A histidine stands out in a loop at the edge of this site on the cobalamin-binding protein. Beside it, helices offer a broad hydrophobic surface bordered by acidic side chains.

Target sequence: MNELTGALAELEEKSVRELVQAQLSNGKDPMKILEDLKVGMDIVGQRFAEGEYFLVELVMSADIFNRALDILEPKLLEAQKGEGKGTIVIGTVKGDIHYIGKNLVVAFLKSNGFEVHDLGEDVAPERFVEKLKESGAPILALSGLITTTHDVMRETVEALKSAGLRDKVKVMIGGCDVNQEVVDYTGADAFGGDAVSAVEIAGRFLAELG

Starting minibinder, 78 residues: RKRKFSKEEQKEELEELRDLMFEYLRDNGNNNPELFEEVNEMIEMLIESSDRFSPEQFIKSLADAAILFAVLNYRYSR

This is the structural model for those sequences.
């Protein structure tokens, strides 16, 4: 556990602020700093699960995270200057209405300069295809919390193939229990475990397409 | 030693989390009704979905909600 992750997990606001400032001054990638902060938030959640922390500690960690975003924003915006990085279509697949993880991904993608077309929840495969055609977006992000949605993710990828879009669109998947085996099963291109990884994968997809 | 929450306890925890988030916003002088509405919607959707969560999924959803709350607050505070 690195020092920044530990400081957030211990709810040490001053230490988090100083470490973020120092790491930025040393040229560390702001997205890697966000990743370390996210790991700290996961530890806060684990401590809540173990009874060490309560709901007030979750809100305190959110405050500390928010203050870290204030420090990071100028560096994030420098990387995003111009017309924006690219366009992403995202949604929770048909049969799933759990939206929190998806909305976190949407918020992070927007903060990093992506144009995001969020179709919401319970989205049928043809809706994704229609929006990809309409927008010209090179990236599709599929979310699903329930394991049974892996079949629907596969159906959605097959719909891209049937529409002639598969070679033009990179697909990432996220949600509960996704891994490389699920990527292989669905025919997707990558999986992300959290919103920070989604931003990194989106950037990689654009480089691969370019 | 991990906590387990009954369905009723899950709802109570989510309602308390919403109250804490609203208190935080008010204490920091944020009166943006759109932000309060988004926070409320986030919590209401968790309440509606909670009966399908395992105990571990519920805990993770609380941590994710805290992160989303921070991001929303950041975006609306600009």
């Amino acid at each position: 556990m690195n020092e920044l992750t530990g400081a957030l997990a211990e709810l040490e606001e001053k230490s988090v602020r100083e470490l973020v400032q120092a790491q930025l001054s040393n040229g560390k990638d702001p997205m890697k700093i966000l990743e370390d902060l996210k790991v700290g938030m996961d530890i806060v959640g684990q401590r809540f699960a173990e009874g060490e922390y309560f709901l007030v500690e979750l809100v305190m960690s959110a405050d500390i995270f928010n203050r870290a975003l204030d420090i990071l924003e100028p560096k994030l915006l420098e990387a995003q200057k111009g017309e924006g990085k690219g366009t992403i279509v995202i949604g929770t697949v048909k049969g799933d209405i759990h939206y929190i993880g998806k909305n976190l991904v949407v918020a992070f993608l927007k903060s990093n300069g992506f144009e995001v077309h969020d179709l919401g929840e319970d989205v049928a495969p043809e809706r994704f295809v229609e929006k990809l055609k309409e927008s010209g977006a090179p990236i599709l992000a599929l979310s699903g919390l329930i394991t049974t949605t892996h079949d629907v993710m596969r159906e959605t990828v097959e719909a891209l193939k049937s529409a002639g879009l598969r070679d033009k669109v990179k697909v990432m998947i996220g949600g509960c229990d996704v891994n490389q085996e699920v990527v292989d099963y669905t025919g997707a291109d990558a999986f992300g475990g959290d919103a920070v990884s989604a931003v990194e994968i989106a950037g990689r997809f654009l480089a691969e397409l370019g | 030693r991990k906590r387990k929450f009954s369905k009723e306890e899950q709802k109570e925890e989510l309602e308390e989390l919403r109250d804490l988030m609203f208190e935080y916003l008010r204490d920091n002088g944020n009166n943006n009704p759109e932000l309060f509405e988004e926070v409320n919607e986030m919590i209401e959707m968790l309440i509606e979905s909670s009966d399908r969560f395992s105990p571990e999924q519920f805990i993770k959803s609380l941590a994710d909600a805290a992160i989303l709350f921070a991001v929303l607050n950041y975006r609306y505070s600009r």

All structures and binding effects described here were computed, not measured. Each trial mutated the best design so far, called the template, and was compared with it.

## Trial 1: Y74H

Against the starting template, Y74H was computed to be positive for binding, and it was kept. Tyr74, on binder helix 3, had rested against the target's Leu69, Asp70 and Glu73 and hydrogen-bonded to Glu73. Histidine preserved these contacts and added a hydrogen bond to Asp70, suggesting that its smaller polar ring suited this acidic patch.

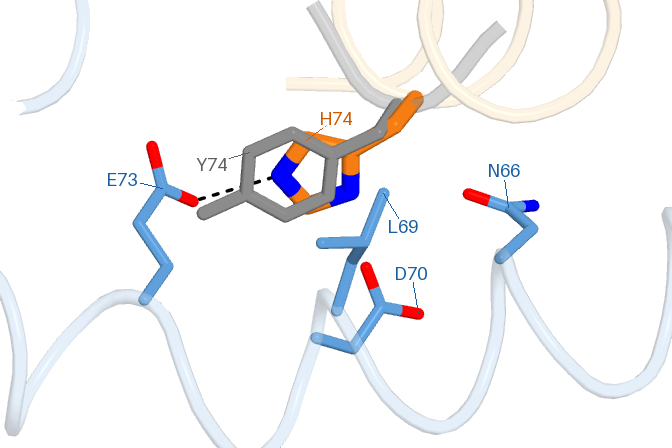
Y74H, with the old side chain in gray, the new one in orange, and target Asn66, Leu69, Asp70 and Glu73 in blue. In every panel, a dashed line is a polar contact in that particular model; the text goes by what most predictions agree on, which may be fewer bonds.

## Trial 2: Q57Y and H74E

This pair was a predicted setback and was dropped. On binder helix 3, Tyr57 reached the target's Leu145 as well as Cys176, but Glu74 lost the histidine's contacts and put a negative charge near target Asp70. Repulsion was a plausible cause, though neither mutation was tested alone.

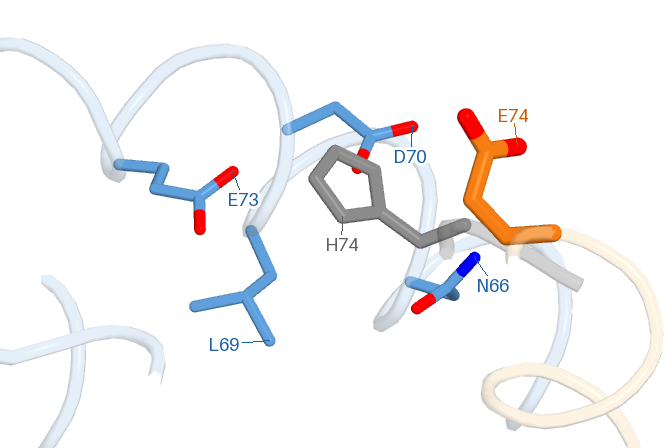
H74E with target Asn66, Leu69, Asp70 and Glu73.

## Trial 3: M45Q

The M45Q variant's predicted affinity stayed level with the template's, so methionine remained. On binder helix 2, glutamine gave up contact with target Ile97 but stayed against Tyr99, bonding to it through its own backbone. The loss and gain may have cancelled out.

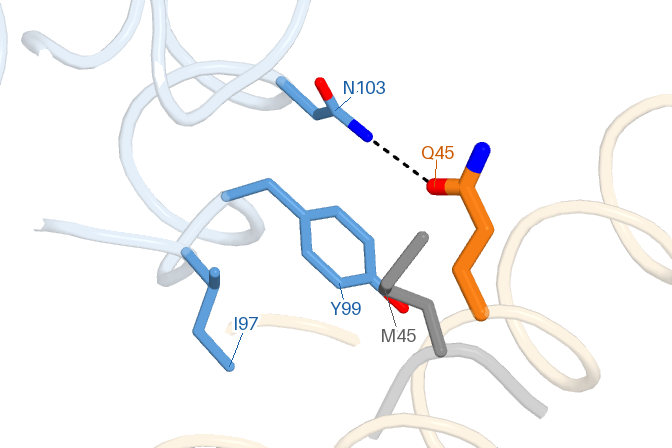
M45Q with target Ile97, Tyr99 and Asn103.

## Trial 4: A66Y

In a word, the prediction for A66Y was worse, and alanine stayed. Ala66, on binder helix 3, had touched target Leu58. Tyrosine also reached target Met41 and Gly45 and hydrogen-bonded to their backbones. The added contacts did not explain the decline, although the ring may have been too bulky.

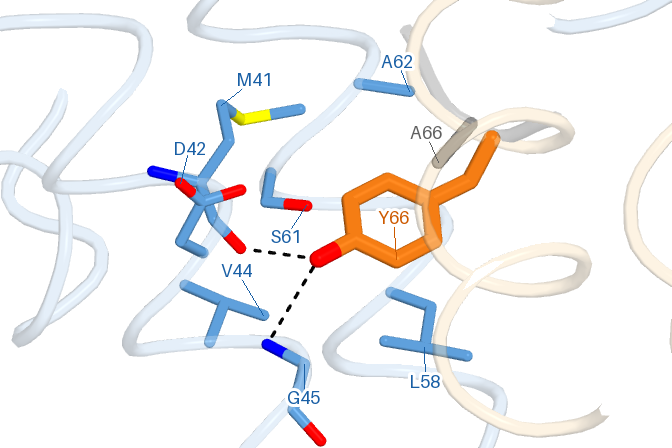
A66Y with nearby target residues, including Met41, Gly45 and Leu58.

## Trial 5: L17F and L46V

With L17F and L46V introduced, modelled binding weakened, and both were discarded. Phe17, on binder helix 1, extended beyond target Leu55 to Leu58 and Val59. On helix 2, Val46 still met target Ile100, but the binder's Met42 no longer did. Packing may have shifted unfavorably, with either mutation responsible.

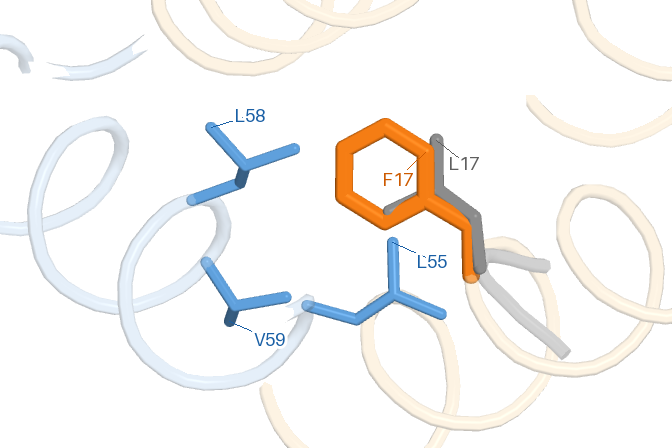
L17F with target Leu55, Leu58 and Val59.

## Trial 6: N73V

Computed against the template, N73V was positive for binding and was carried forward. Asn73, on binder helix 3, had only grazed target Asn66, whereas valine settled against it. A compact nonpolar side chain seemed to fit there more closely.

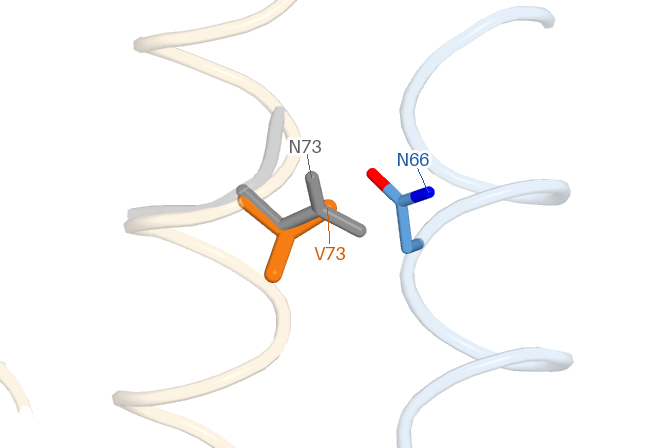
N73V with target Asn66.

## Trial 7: H74K

H74K was predicted to be a large setback, so histidine stayed. Lysine formed salt bridges with target Asp70 and Glu73, but contact with Leu69 and the bond from its own backbone to target Asn66 disappeared. The binder's Lys60 also lost a salt bridge to target Asp42. Complementary charge apparently could not replace the ring's fit.

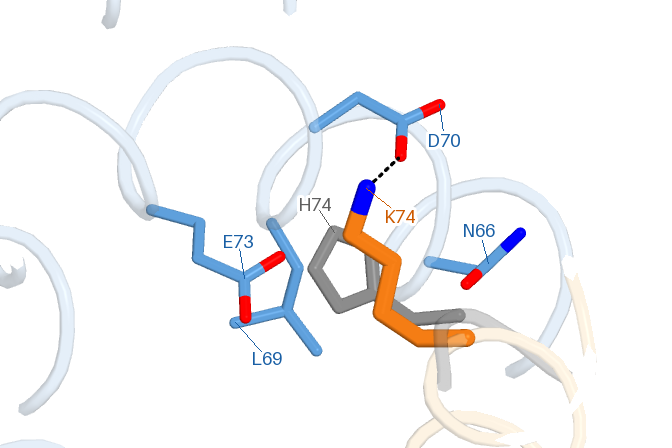
H74K with target Asn66, Leu69, Asp70 and Glu73.

## Trial 8: L46Y

The L46Y variant's computed affinity roughly matched the template's, and it was not adopted. Leu46, on binder helix 2, had leaned on target Ile100, while tyrosine found no lasting partner. That contact may have been dispensable, or offset by gains elsewhere, such as binder Glu13 meeting target Phe48.

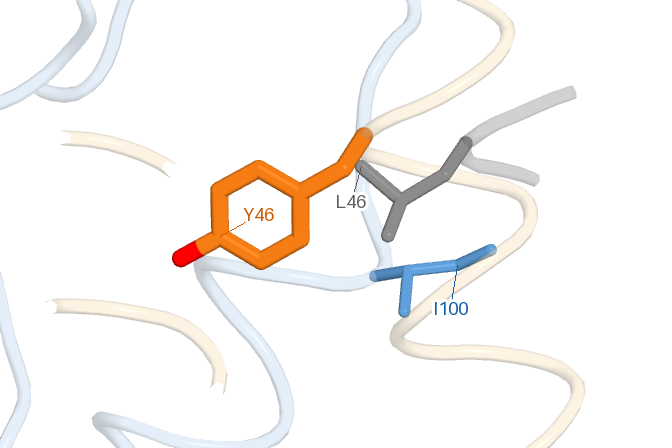
L46Y with target Ile100.

## Trial 9: K2T and S49T

The computed verdict on this pair was better, and both entered the template. Position 2, in the binder's opening loop, hardly reached target Ala49 before or after. On helix 2, Ser49 had only brushed target Ile97, but threonine lay against Ile97 and His98 and hydrogen-bonded to the histidine. Its extra methyl group may have helped seat the hydroxyl, though no variant isolated S49T.

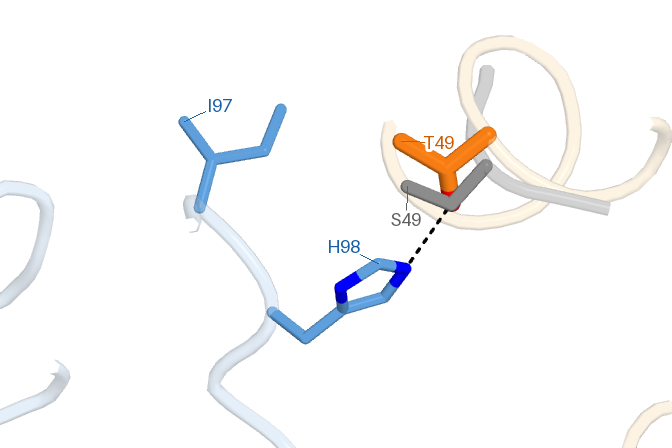
S49T with target Ile97 and His98.

## Trial 10: N28D

N28D made predicted binding neither tighter nor weaker and was left out. Asn28, on binder helix 1, had made only marginal contact with target Arg67. Aspartate formed no stable contact despite its opposite charge, perhaps because it lay too far away.

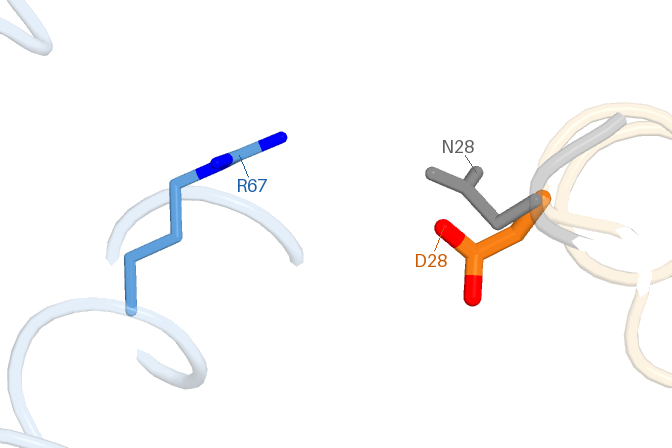
N28D with target Arg67.

## Trial 11: A70L

A70L was computed to be negative for binding and was rejected. Ala70, on binder helix 3, had nestled among target Ala62, Phe65 and Asn66. Leucine traded Phe65 for Asp63, and binder Tyr24 lost contact with target Val59. The larger side chain may have pushed the helices out of alignment.

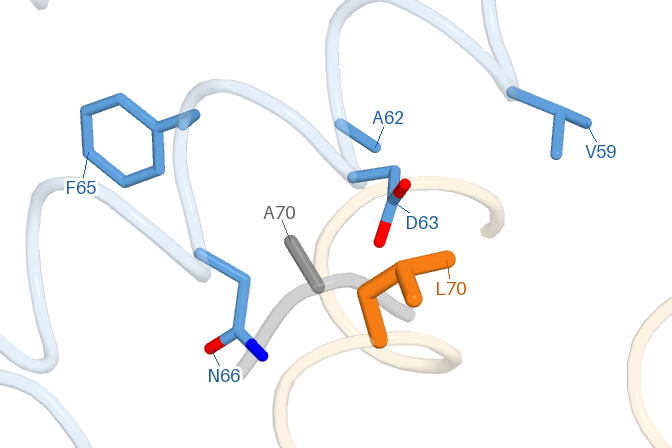
A70L with target Val59, Ala62, Asp63, Phe65 and Asn66.

## Trial 12: L20M and L46W

Together these mutations were a large predicted setback, and neither was kept. The binder's Met20 still touched target Leu55 and Val56, and its Trp46 still touched Ile100. However, binder Ile59 parted from target Phe48, and binder Leu68 from Ile100. The pair may have displaced helix 3, but their effects could not be separated.

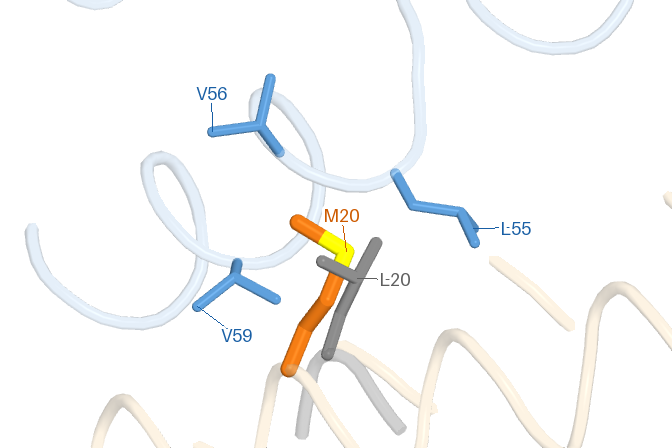
L20M with target Leu55, Val56 and Val59.

## Trial 13: L20V

The L20V variant's expected affinity sank below the template's, so leucine remained. On binder helix 1, valine kept target Val56 and gained Val59 but lost Leu55. Its shorter reach, or its lower preference for helices, may have been the cost.

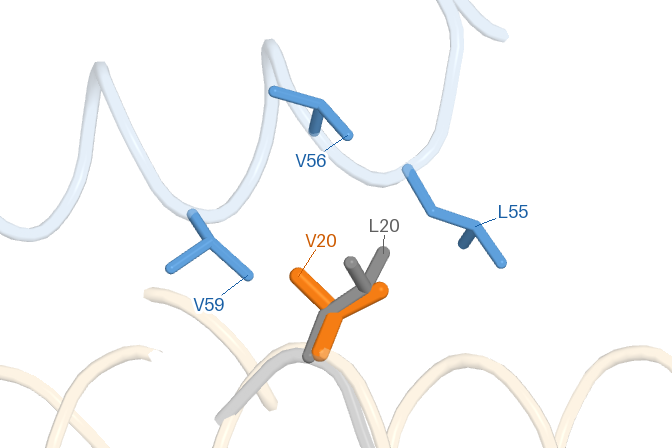
L20V with target Leu55, Val56 and Val59.

## Trial 14: A63V

In a word, A63V was predicted to be better, and it joined the template. Ala63, on binder helix 3, had scarcely met target Gly45, while valine reached Met41. This modest increase in size probably filled spare room beside a hydrophobic side chain.

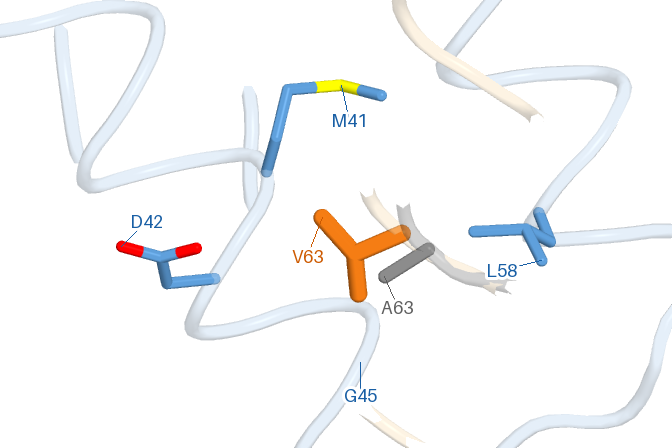
A63V with target Met41, Asp42, Gly45 and Leu58.

## Trial 15: L68R

Once L68R was introduced, modelled binding became far weaker, and the mutation was dropped. Leu68, on binder helix 3, had sat against target Ile100, Asn103 and Leu104. Arginine held none of them, and binder Met42 lost its contacts with target Tyr99 and Ile100. A charged group appeared ill suited to this largely nonpolar patch.

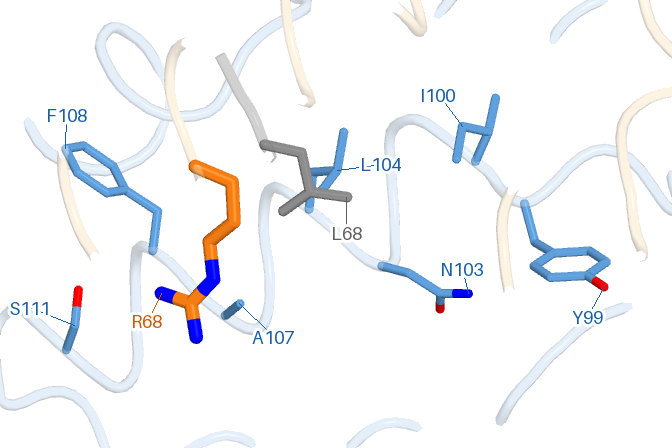
L68R with nearby target residues, including Ile100, Asn103 and Leu104.

## Trial 16: Q57I

Computed against the template, Q57I was flat for binding and was not retained. Early in binder helix 3, isoleucine made fuller contact with target Leu145 and Cys176 than glutamine had. Closer packing against these loop residues seemed to add little.

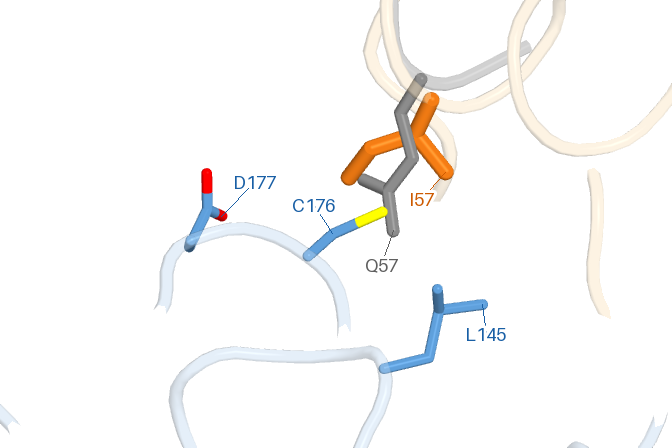
Q57I with target Leu145, Cys176 and Asp177.

## Trial 17: L17I and E41L

This pair was predicted to be a wash, leaving the template unchanged. Ile17, on binder helix 1, kept target Leu55 and added Leu58. On helix 2, Leu41 only skimmed target Tyr99, as glutamate had. Binder Asp64 lost contact with target Leu104, so small effects may have balanced.

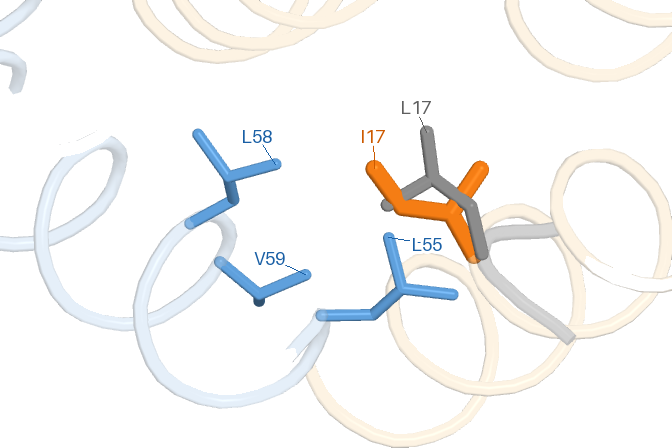
L17I with target Leu55, Leu58 and Val59.

## The resulting design

The best design carried K2T, S49T, A63V, N73V and Y74H. It ranked far above the start in predicted binding, and its interface was modelled with confidence.

Final sequence: RTRKFSKEEQKEELEELRDLMFEYLRDNGNNNPELFEEVNEMIEMLIETSDRFSPEQFIKSLVDAAILFAVLVHRYSR

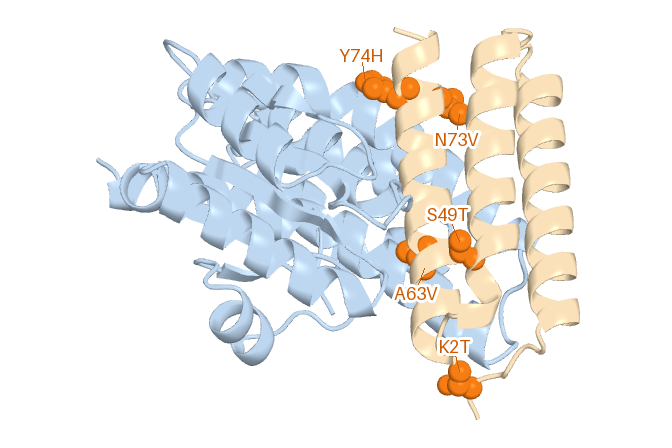
The whole final complex, with the target in pale blue, the binder in pale orange, and side chains that differ from the start as orange spheres.

## What the target wants

The predictions favored a hydrophobic face on binder helix 3. Its Ile59 and Leu62 met target Phe48, its Val63 and Ile67 met Met41, and its Leu68 covered Ile100 and Leu104. Size needed judging position by position: valine beat alanine at binder position 63, while alanine beat the larger residues tried at 66 and 70. Further along, the models preferred valine at 73 and histidine at 74, whose ring combined packing with hydrogen bonds to target Asp70 and Glu73.

On the flanks, the favored design placed binder Leu20 against target Leu55, and the small hydroxyl-bearing Thr49 against target His98, although threonine was tested only alongside K2T. Single mutations at binder positions 28, 45, 46 and 57 changed little.

The predictions argued against arginine at binder position 68, lysine and possibly glutamate at 74, valine at 20, the L20M and L46W or L17F and L46V pairs, and bulky residues at 66 or 70. They favored modest adjustments of fit over added bulk or charge.